Engineer: Which surface of the target does the binder cover?

Analyst: Mainly the strands near both ends of a galectin-1-like protein from Dromiciops gliroides, plus adjoining loops. Every structure and binding outcome here is a prediction from modelling, not a measurement.

Engineer: The target is MPMKTVFQKLNLQPGEHMKILGDIPPDAKHFRFCLGKDEINFALHFNPRFNAYGDTKLIICTSREDAICFKSQKETHFPFVPGSRVEVGIIFEGSHFTMRLPDGFQFTYPNYLNFNKIDFFGIGGDFNLKMLDFE

Our starting nanobody, numbered sequentially along its chain, is EVQLVESGGGLVQPGGSLRLSCAASGGTSGNLGLGWFRQAPGKEREFVAAIYTKRGVEAYADSVKGRFTISADNSKNTAYLQMNSLKPEDTAVYYCAKMNFKSLYDWGQGTLVTVSS

A model of the two together, with the target as the first chain:
């Protein structure tokens, strides 16, 4: 399944912040933000699941190397509401990513692939982009 | 604060081309991000394309990739959307917006694009 929107050549450096605003449809199943080198190499695959793949209200984070997913991490704090407009912050810290959820809750995910910059950002699934701001 | 004026809409046949313009004025930012969105009758406004001139980044919705090209002229504070190989599904009012939180709700009237035989 192709991404809805792809940003390439971002040259996102350690310490840089992305603020992502979008609308979640009322019937949303899941959405994903993919950050990495290209379409098959993600240091971060951030995947909130409302009801998808046997998961209910669960955030899955993984890495992907040469199209193979690994290093799954689960986050049960799920402040996403179908039919709402949400803001998600993602900070590329270098050694890890910090996710800031709509209610201010934060968690981290290690940069297992040790990318020194992020060039690719993809948006897929049930998320309608309204704003991307790099601060 | 930042004022955006869309232009260039019109009636075009399927397979045709059209170029939209988005002129920005009154802004103080040197780090200009501009996005194009569209709204078809009875549908929600959807993302089409964006350009971030300082970073040198362009992005496109999957539905327009390969057919539409966004560009900018920083000396004129203007972004352009070149639309080629137009389809009836591209019929919509097209809006441009500054991609920052200061201008989040500053939508203009848009420019109508109609693709029809």
């Amino acid at each position: 399944m192709p991404m809805k929107t792809v940003f390439q050549k971002l040259n996102l450096q350690p310490g840089e912040h992305m603020k992502i605003l979008g609308d979640i449809p009322p019937d949303a199943k899941h959405f994903r933000f993919c950050l990495g080198k290209d379409e098959i190499n993600f240091a971060l695959h951030f995947n909130p699941r409302f009801n998808a793949y046997g998961d209910t209200k669960l955030i899955i984070c993984t890495s992907r190397e040469d199209a193979i997913c690994f290093k799954s991490q689960k986050e049960t704090h799920f402040p996403f509401v179908p039919g709402s407009r949400v803001e998600v912050g993602i900070i590329f810290e270098g050694s890890h990513f910090t996710m800031r959820l709509p209610d201010g809750f934060q968690f981290t995910y290690p940069n297992y692939l040790n990318f020194n910059k992020i060039d690719f950002f993809g948006i897929g699934g049930d998320f309608n982009l309204k704003m991307l701001d790099f601060e | 604060e930042v004022q955006l004026v869309e232009s260039g809409g019109g009636l075009v046949q399927p397979g045709g081309s059209l170029r939209l313009s988005c002129a920005a004025s009154g802004g103080t930012s040197g780090n200009l991000g501009l996005g194009w969105f569209r709204q078809a009758p009875g549908k929600e406004r959807e993302f089409v394309a964006a350009i971030y001139t300082k970073r040198g980044v362009e992005a496109y919705a999957d539905s327009v990739k390969g057919r539409f090209t966004i560009s900018a002229d920083n000396s004129k504070n203007t972004a352009y959307l070149q639309m080629n190989s137009l389809k009836p599904e591209d019929t919509a009012v097209y809006y441009c917006a500054k991609m920052n939180f200061k201008s989040l709700y500053d939508w203009g009237q848009g420019t109508l694009v109609t693709v029809s035989s």

The first step pairs Y52L and L104T. The binder's Tyr52, in CDR2, packs against target Phe7, Leu132 and Phe134 and hydrogen-bonds to Leu132's backbone. Its CDR3 Leu104 contacts target Leu21. Better or worse?

Analyst: Far worse, by prediction, with no reliable pose. Leucine lacks tyrosine's ring and hydroxyl, but either mutation could be responsible.

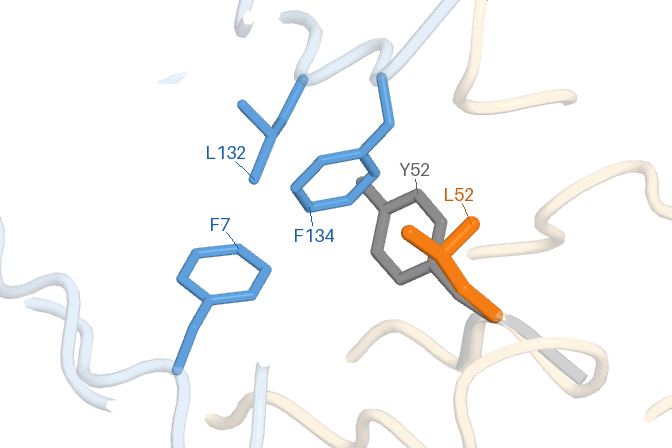
Y52L beside target Phe7, Leu132 and Phe134, with the old side chain gray, the new orange and target residues blue. These views use one predicted model apiece and draw its polar contacts as dashes; the discussion ignores those that don't recur across predictions.

Engineer: Are Y52N and R55K tolerated? Besides Tyr52, they replace CDR2's Arg55, which forms a salt bridge with target Glu16, hydrogen-bonds to Leu10's backbone and rests on Phe134.

Analyst: No, predicted affinity falls sharply and the placement is uncertain. Asparagine offers little hydrophobic surface, while lysine keeps the charge without arginine's flat hydrogen-bonding group. Both may matter.

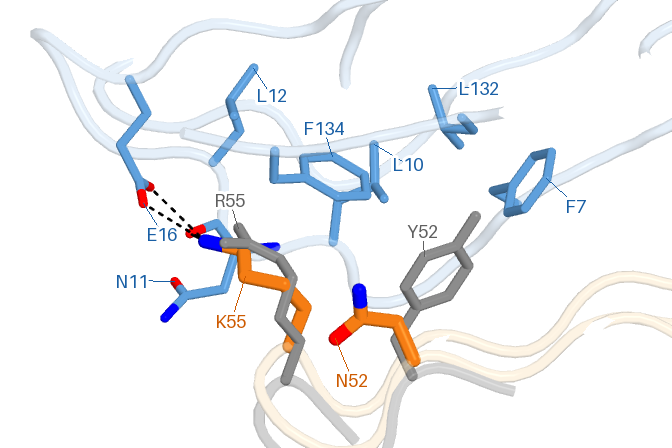
Y52N and R55K near target Phe7, Leu10, Glu16 and Phe134.

Engineer: What would you anticipate from E58T? Glu58, in CDR2, only grazes target Val6, Phe7 and Gln8.

Analyst: Essentially no predicted change, so we keep glutamate. Threonine just brushes Gln8, suggesting neither side chain contributes much.

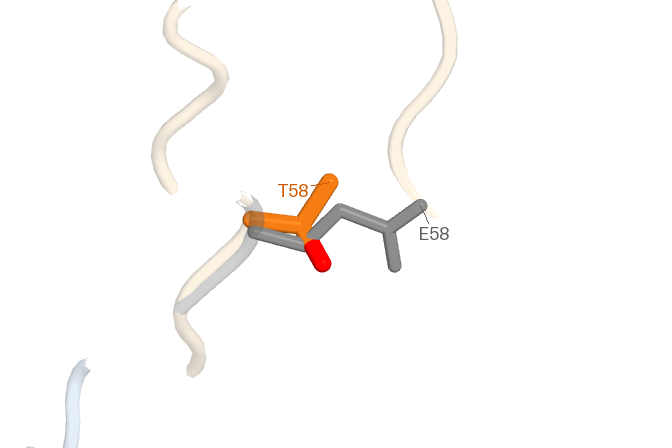
E58T, with no target residue close enough to draw.

Engineer: Do R55K, V57Y, K98M and L104V improve the binder? Arg55 holds target Glu16, CDR2's Val57 touches Leu10, and Leu104 touches Leu21. CDR3's Lys98 has no steady contact.

Analyst: It appears not; modelled binding is much worse, without a dependable pose. Losing arginine or crowding the loop with tyrosine could explain it.

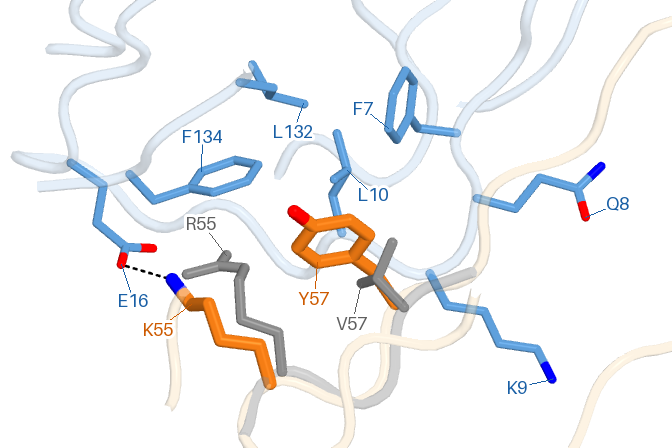
V57Y and R55K near target Phe7, Leu10, Glu16 and Phe134.

Engineer: Do N31D, Y52L, N100T and Y105G weaken or strengthen binding? Tyr52 sits against target Phe7 and Phe134, while CDR1's Asn31 lacks steady contact. In CDR3, Asn100 skims target Met131 and Asp133, and Tyr105 skims Arg85.

Analyst: They greatly weaken predicted binding, and no pose is convincing. Tyr52 is the main contact removed, making it a suspect.

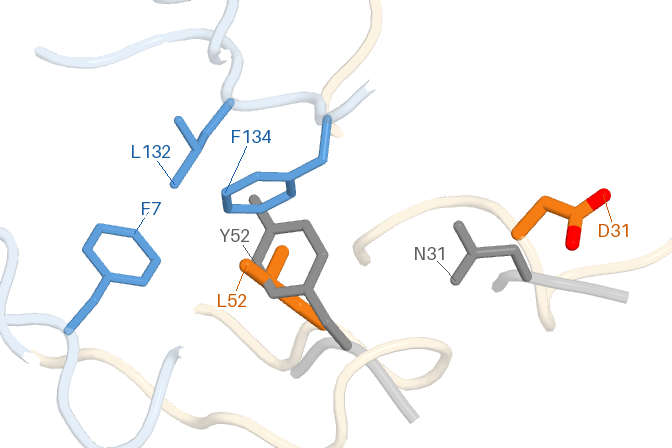
Y52L and N31D, with target Phe7, Leu132 and Phe134.

Engineer: Would Y52G, R55A, K98D and N100L bind better or worse? Tyr52 and Arg55 share target Phe134, while Lys98 and Asn100 touch little or nothing.

Analyst: Much worse in the model, with no trustworthy placement. Glycine and alanine probably leave the hydrophobic patch uncovered and Glu16 unpaired.

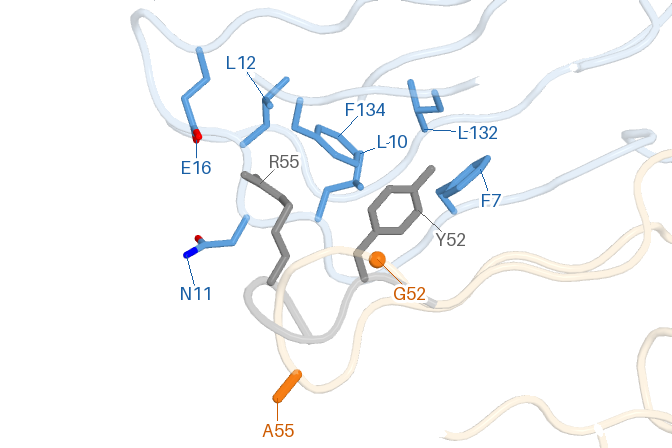
Y52G and R55A near target Phe7, Glu16, Leu132 and Phe134.

Engineer: Is R55L alone tolerated, given arginine's contacts with target Leu10, Glu16 and Phe134?

Analyst: No, the computed loss is large. Leucine merely grazes target Lys9. It cannot supply the salt bridge or side-chain hydrogen bond, so hydrophobicity alone seems insufficient.

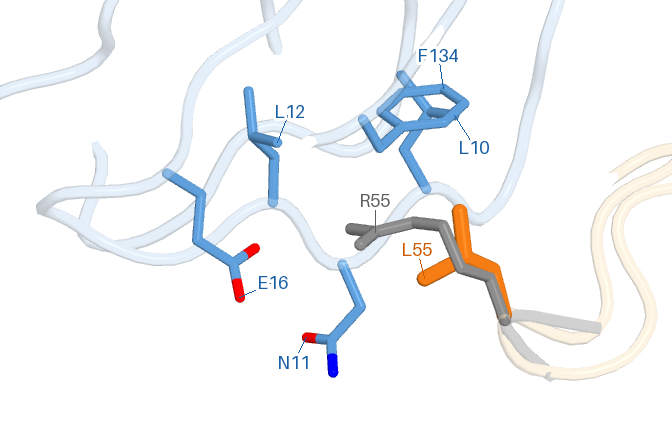
R55L beside target Leu10, Glu16 and Phe134.

Engineer: What do you expect from R55Y with M99W? Arg55 pairs with target Glu16, and CDR3's Met99 lies against target Met131.

Analyst: A steep predicted decline, with the pose unresolved. The charge pair is gone, and tryptophan may be too bulky.

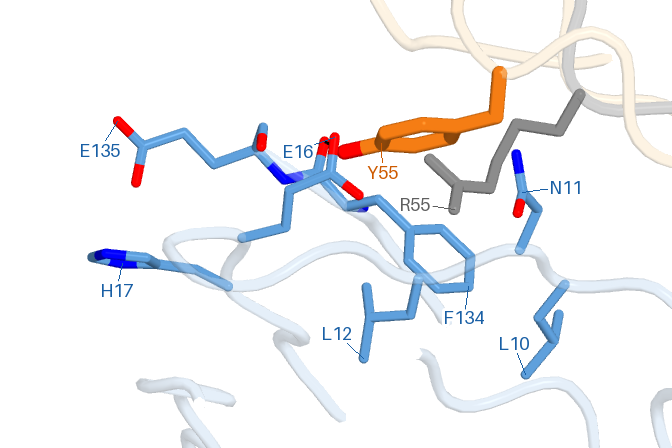
R55Y near target Leu10, Glu16 and Phe134.

Engineer: Does R55Y by itself improve things, replacing only the arginine that reaches Leu10, Glu16 and Phe134?

Analyst: It appears not; modelled binding again collapses without a reliable pose, so tryptophan isn't needed for that loss. A neutral ring apparently cannot replace arginine.

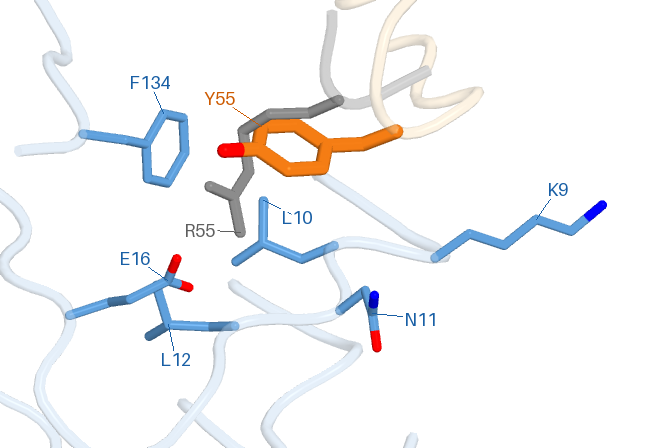
R55Y with target Lys9, Leu10, Glu16 and Phe134.

Engineer: Does L104V, shortening the side chain against target Leu21, weaken or strengthen binding?

Analyst: It strengthens predicted binding and becomes the working design. Valine has no steady contact, but the pose shifts. Binder Asn31 gains target Asp133, and Val57 gains Phe7 and Phe134. Framework Phe37 and Arg45 release target Lys130, and Glu44 leaves the like-charged Asp23. The benefit may come from this reseating.

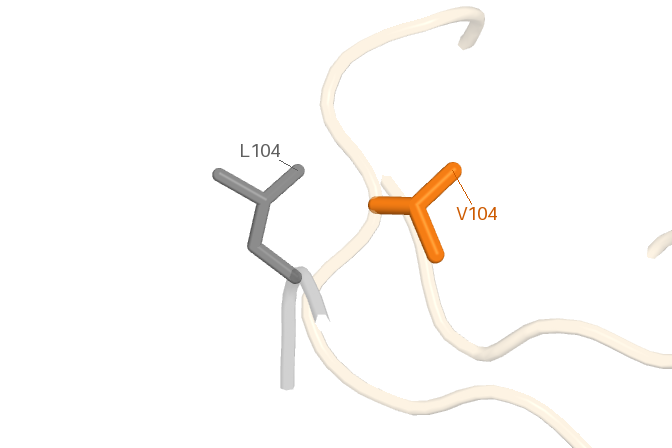
L104V, with no target residue near enough to show.

Engineer: Would V57T, E58T, N100V and F101R do better or worse? Val57 now contacts target Phe7, Leu10 and Phe134. Glu58 has a backbone hydrogen bond with Gln8 and a salt bridge with Lys9. Asn100 touches Met131 and hydrogen-bonds to Leu132 and Asp133. CDR3's Phe101 covers Thr5, Phe7, Leu129 and Lys130.

Analyst: Better, by prediction, and all are carried forward. Thr57 keeps Phe7 and Leu10 and hydrogen-bonds to Lys9's backbone. Thr58 retains the Gln8 bond, Val100 rests on Asp133, and Arg101 only brushes Met131. Framework Phe37 regains Lys130 and Phe47 covers Thr5 and Leu129, while Asn31 loses its contacts. Threonine plausibly suits a site mixing hydrophobic side chains with exposed backbone, but no mutation can take sole credit.

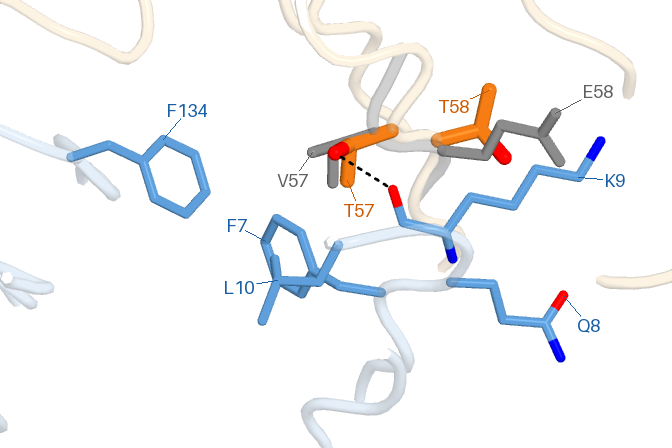
V57T and E58T along target Phe7, Gln8, Lys9 and Leu10.

Engineer: Are R55T, T57P, M99F and V100W tolerated? Arg55 holds target Glu16 and the backbone of Leu10 and Asn11, and Thr57 bonds to Lys9. Met99 touches Met131 and pairs with Leu132's backbone, and Val100 touches Asp133.

Analyst: No, predicted affinity plunges and no pose is credible. Losing arginine might suffice, and proline also removes Thr57's hydrogen-bond donors.

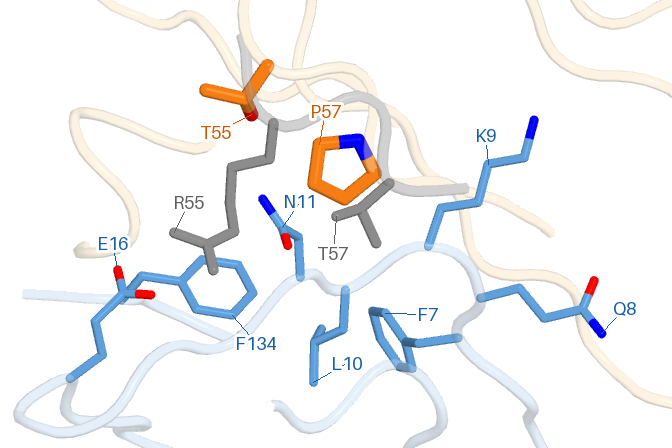
R55T and T57P near target Phe7, Lys9, Leu10 and Glu16.

Engineer: What would you anticipate from A59S? CDR2's Ala59 sits against target Phe7.

Analyst: A large predicted decline, with no dependable pose. A hydroxyl may be costly to bury against that ring, though the contact alone hardly explains so big an effect.

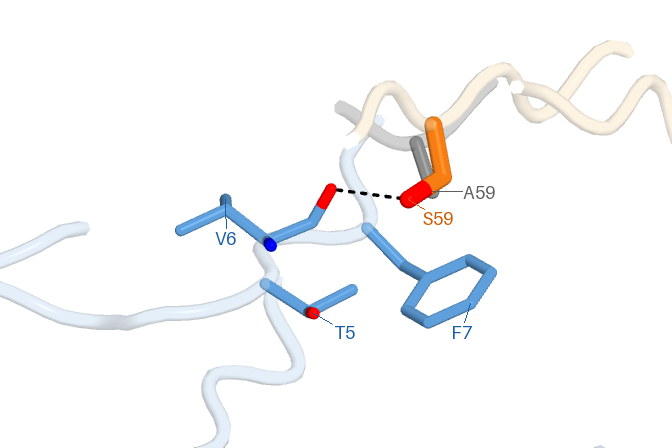
A59S beside target Thr5, Val6 and Phe7.

Engineer: Do L34I and V100T improve the binder? CDR1's Leu34 has no steady target contact, and Val100 leans on target Asp133.

Analyst: It appears so; predicted binding improves, and both join the working design. Ile34 still has no steady contact, and Thr100 grazes Met131 and Asp133. Thr57 adds packing against Lys9, while Met99 loses its backbone bond. A polar residue may sit more comfortably near aspartate, but the contacts don't settle the cause.

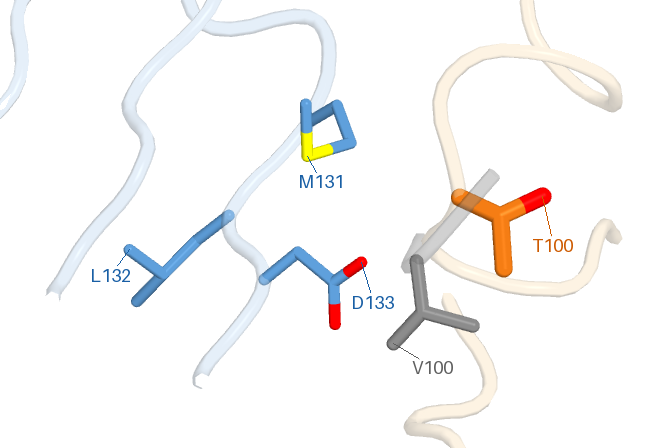
V100T near target Met131, Leu132 and Asp133.

Engineer: Do T57V, M99F, T100S and V104G weaken or strengthen binding? Thr57 touches target Phe7, Lys9 and Leu10, with its bond to Lys9. Met99 meets Met131, Thr100 skims Met131 and Asp133, and Val104 now contacts Leu21 and Lys130.

Analyst: They weaken modelled binding severely, leaving the placement uncertain. Removing Thr57's hydroxyl and Val104's side chain may loosen both CDR2 and CDR3.

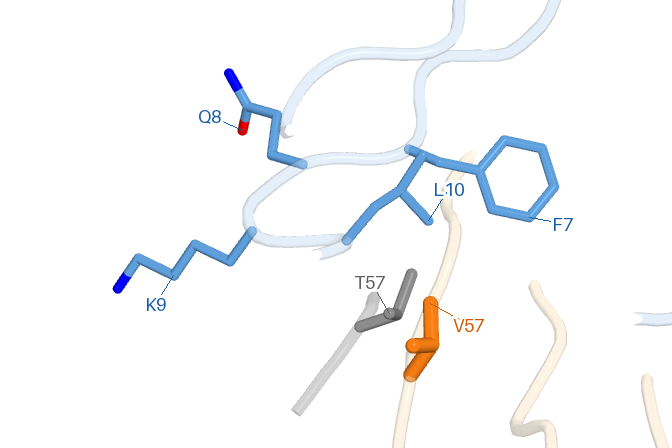
T57V beside target Phe7, Gln8, Lys9 and Leu10.

Engineer: Would T100S alone be better or worse? Thr100 only skims target Met131 and Asp133.

Analyst: About the same in the prediction, so threonine stays. Serine makes the same faint contacts, suggesting the methyl group matters little.

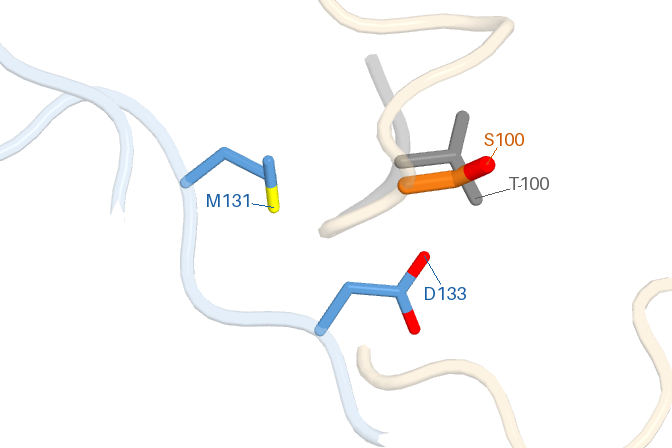
T100S beside target Met131 and Asp133.

Engineer: Are M99F and V104G tolerated? Met99 lies on target Met131, and Val104 on Leu21 and Lys130.

Analyst: No, predicted affinity drops, and the working design stands. Phe99 reaches Lys130 and Met131, but Gly104 has no steady contact, so lost packing may outweigh the ring's addition. The drop is milder than with T57V and T100S included, hinting that Thr57 matters.

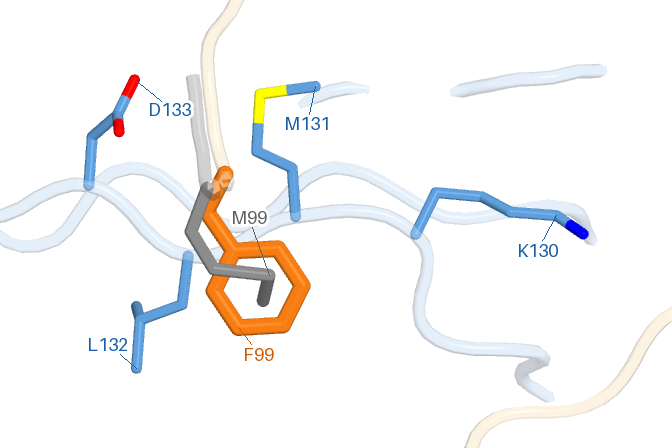
M99F near target Lys130, Met131, Leu132 and Asp133.

Engineer: Which design is best overall?

Analyst: The one carrying L34I, V57T, E58T, N100T, F101R and L104V. It is predicted to bind far better than the start, with a confidently modelled interface: EVQLVESGGGLVQPGGSLRLSCAASGGTSGNLGIGWFRQAPGKEREFVAAIYTKRGTTAYADSVKGRFTISADNSKNTAYLQMNSLKPEDTAVYYCAKMTRKSVYDWGQGTLVTVSS

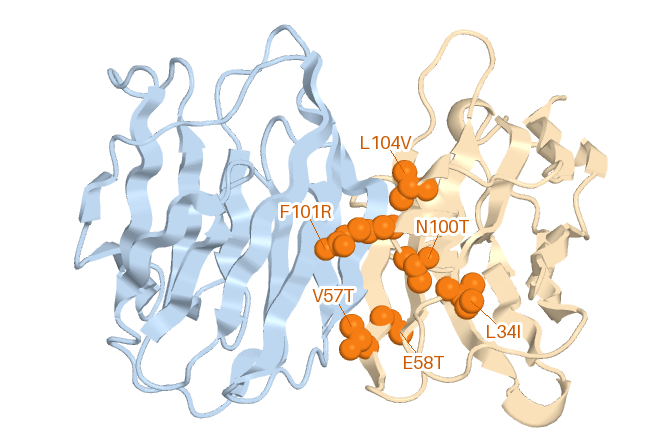
The final complex, with the target pale blue, the binder pale orange and side chains differing from the start as orange spheres.

Engineer: What does this target want from a binder?

Analyst: The predictions favor Arg55 against target Glu16 and the neighboring loop backbone. Around target Phe7, they favor small, nonpolar Ala59, along with aromatic Tyr52 and hydroxyl-bearing Thr57, though those last two were only changed alongside other mutations. Binder Thr58, Tyr60 and Asp62 pair with the backbone of target Gln8, Val6 and Lys4, while framework Phe37, Arg45 and Phe47 cover Lys130, Thr5 and Leu129.

In CDR3, they favor Met99 against target Met131, a small polar residue at 100 and compact, hydrophobic Val104 near Leu21. Arg101 ends up in a salt bridge with target Glu87, although close to the like-charged Lys19. The predictions argue against replacing Arg55, adding a hydroxyl at 59, shrinking Tyr52, or combining a ring at 99 with glycine at 104.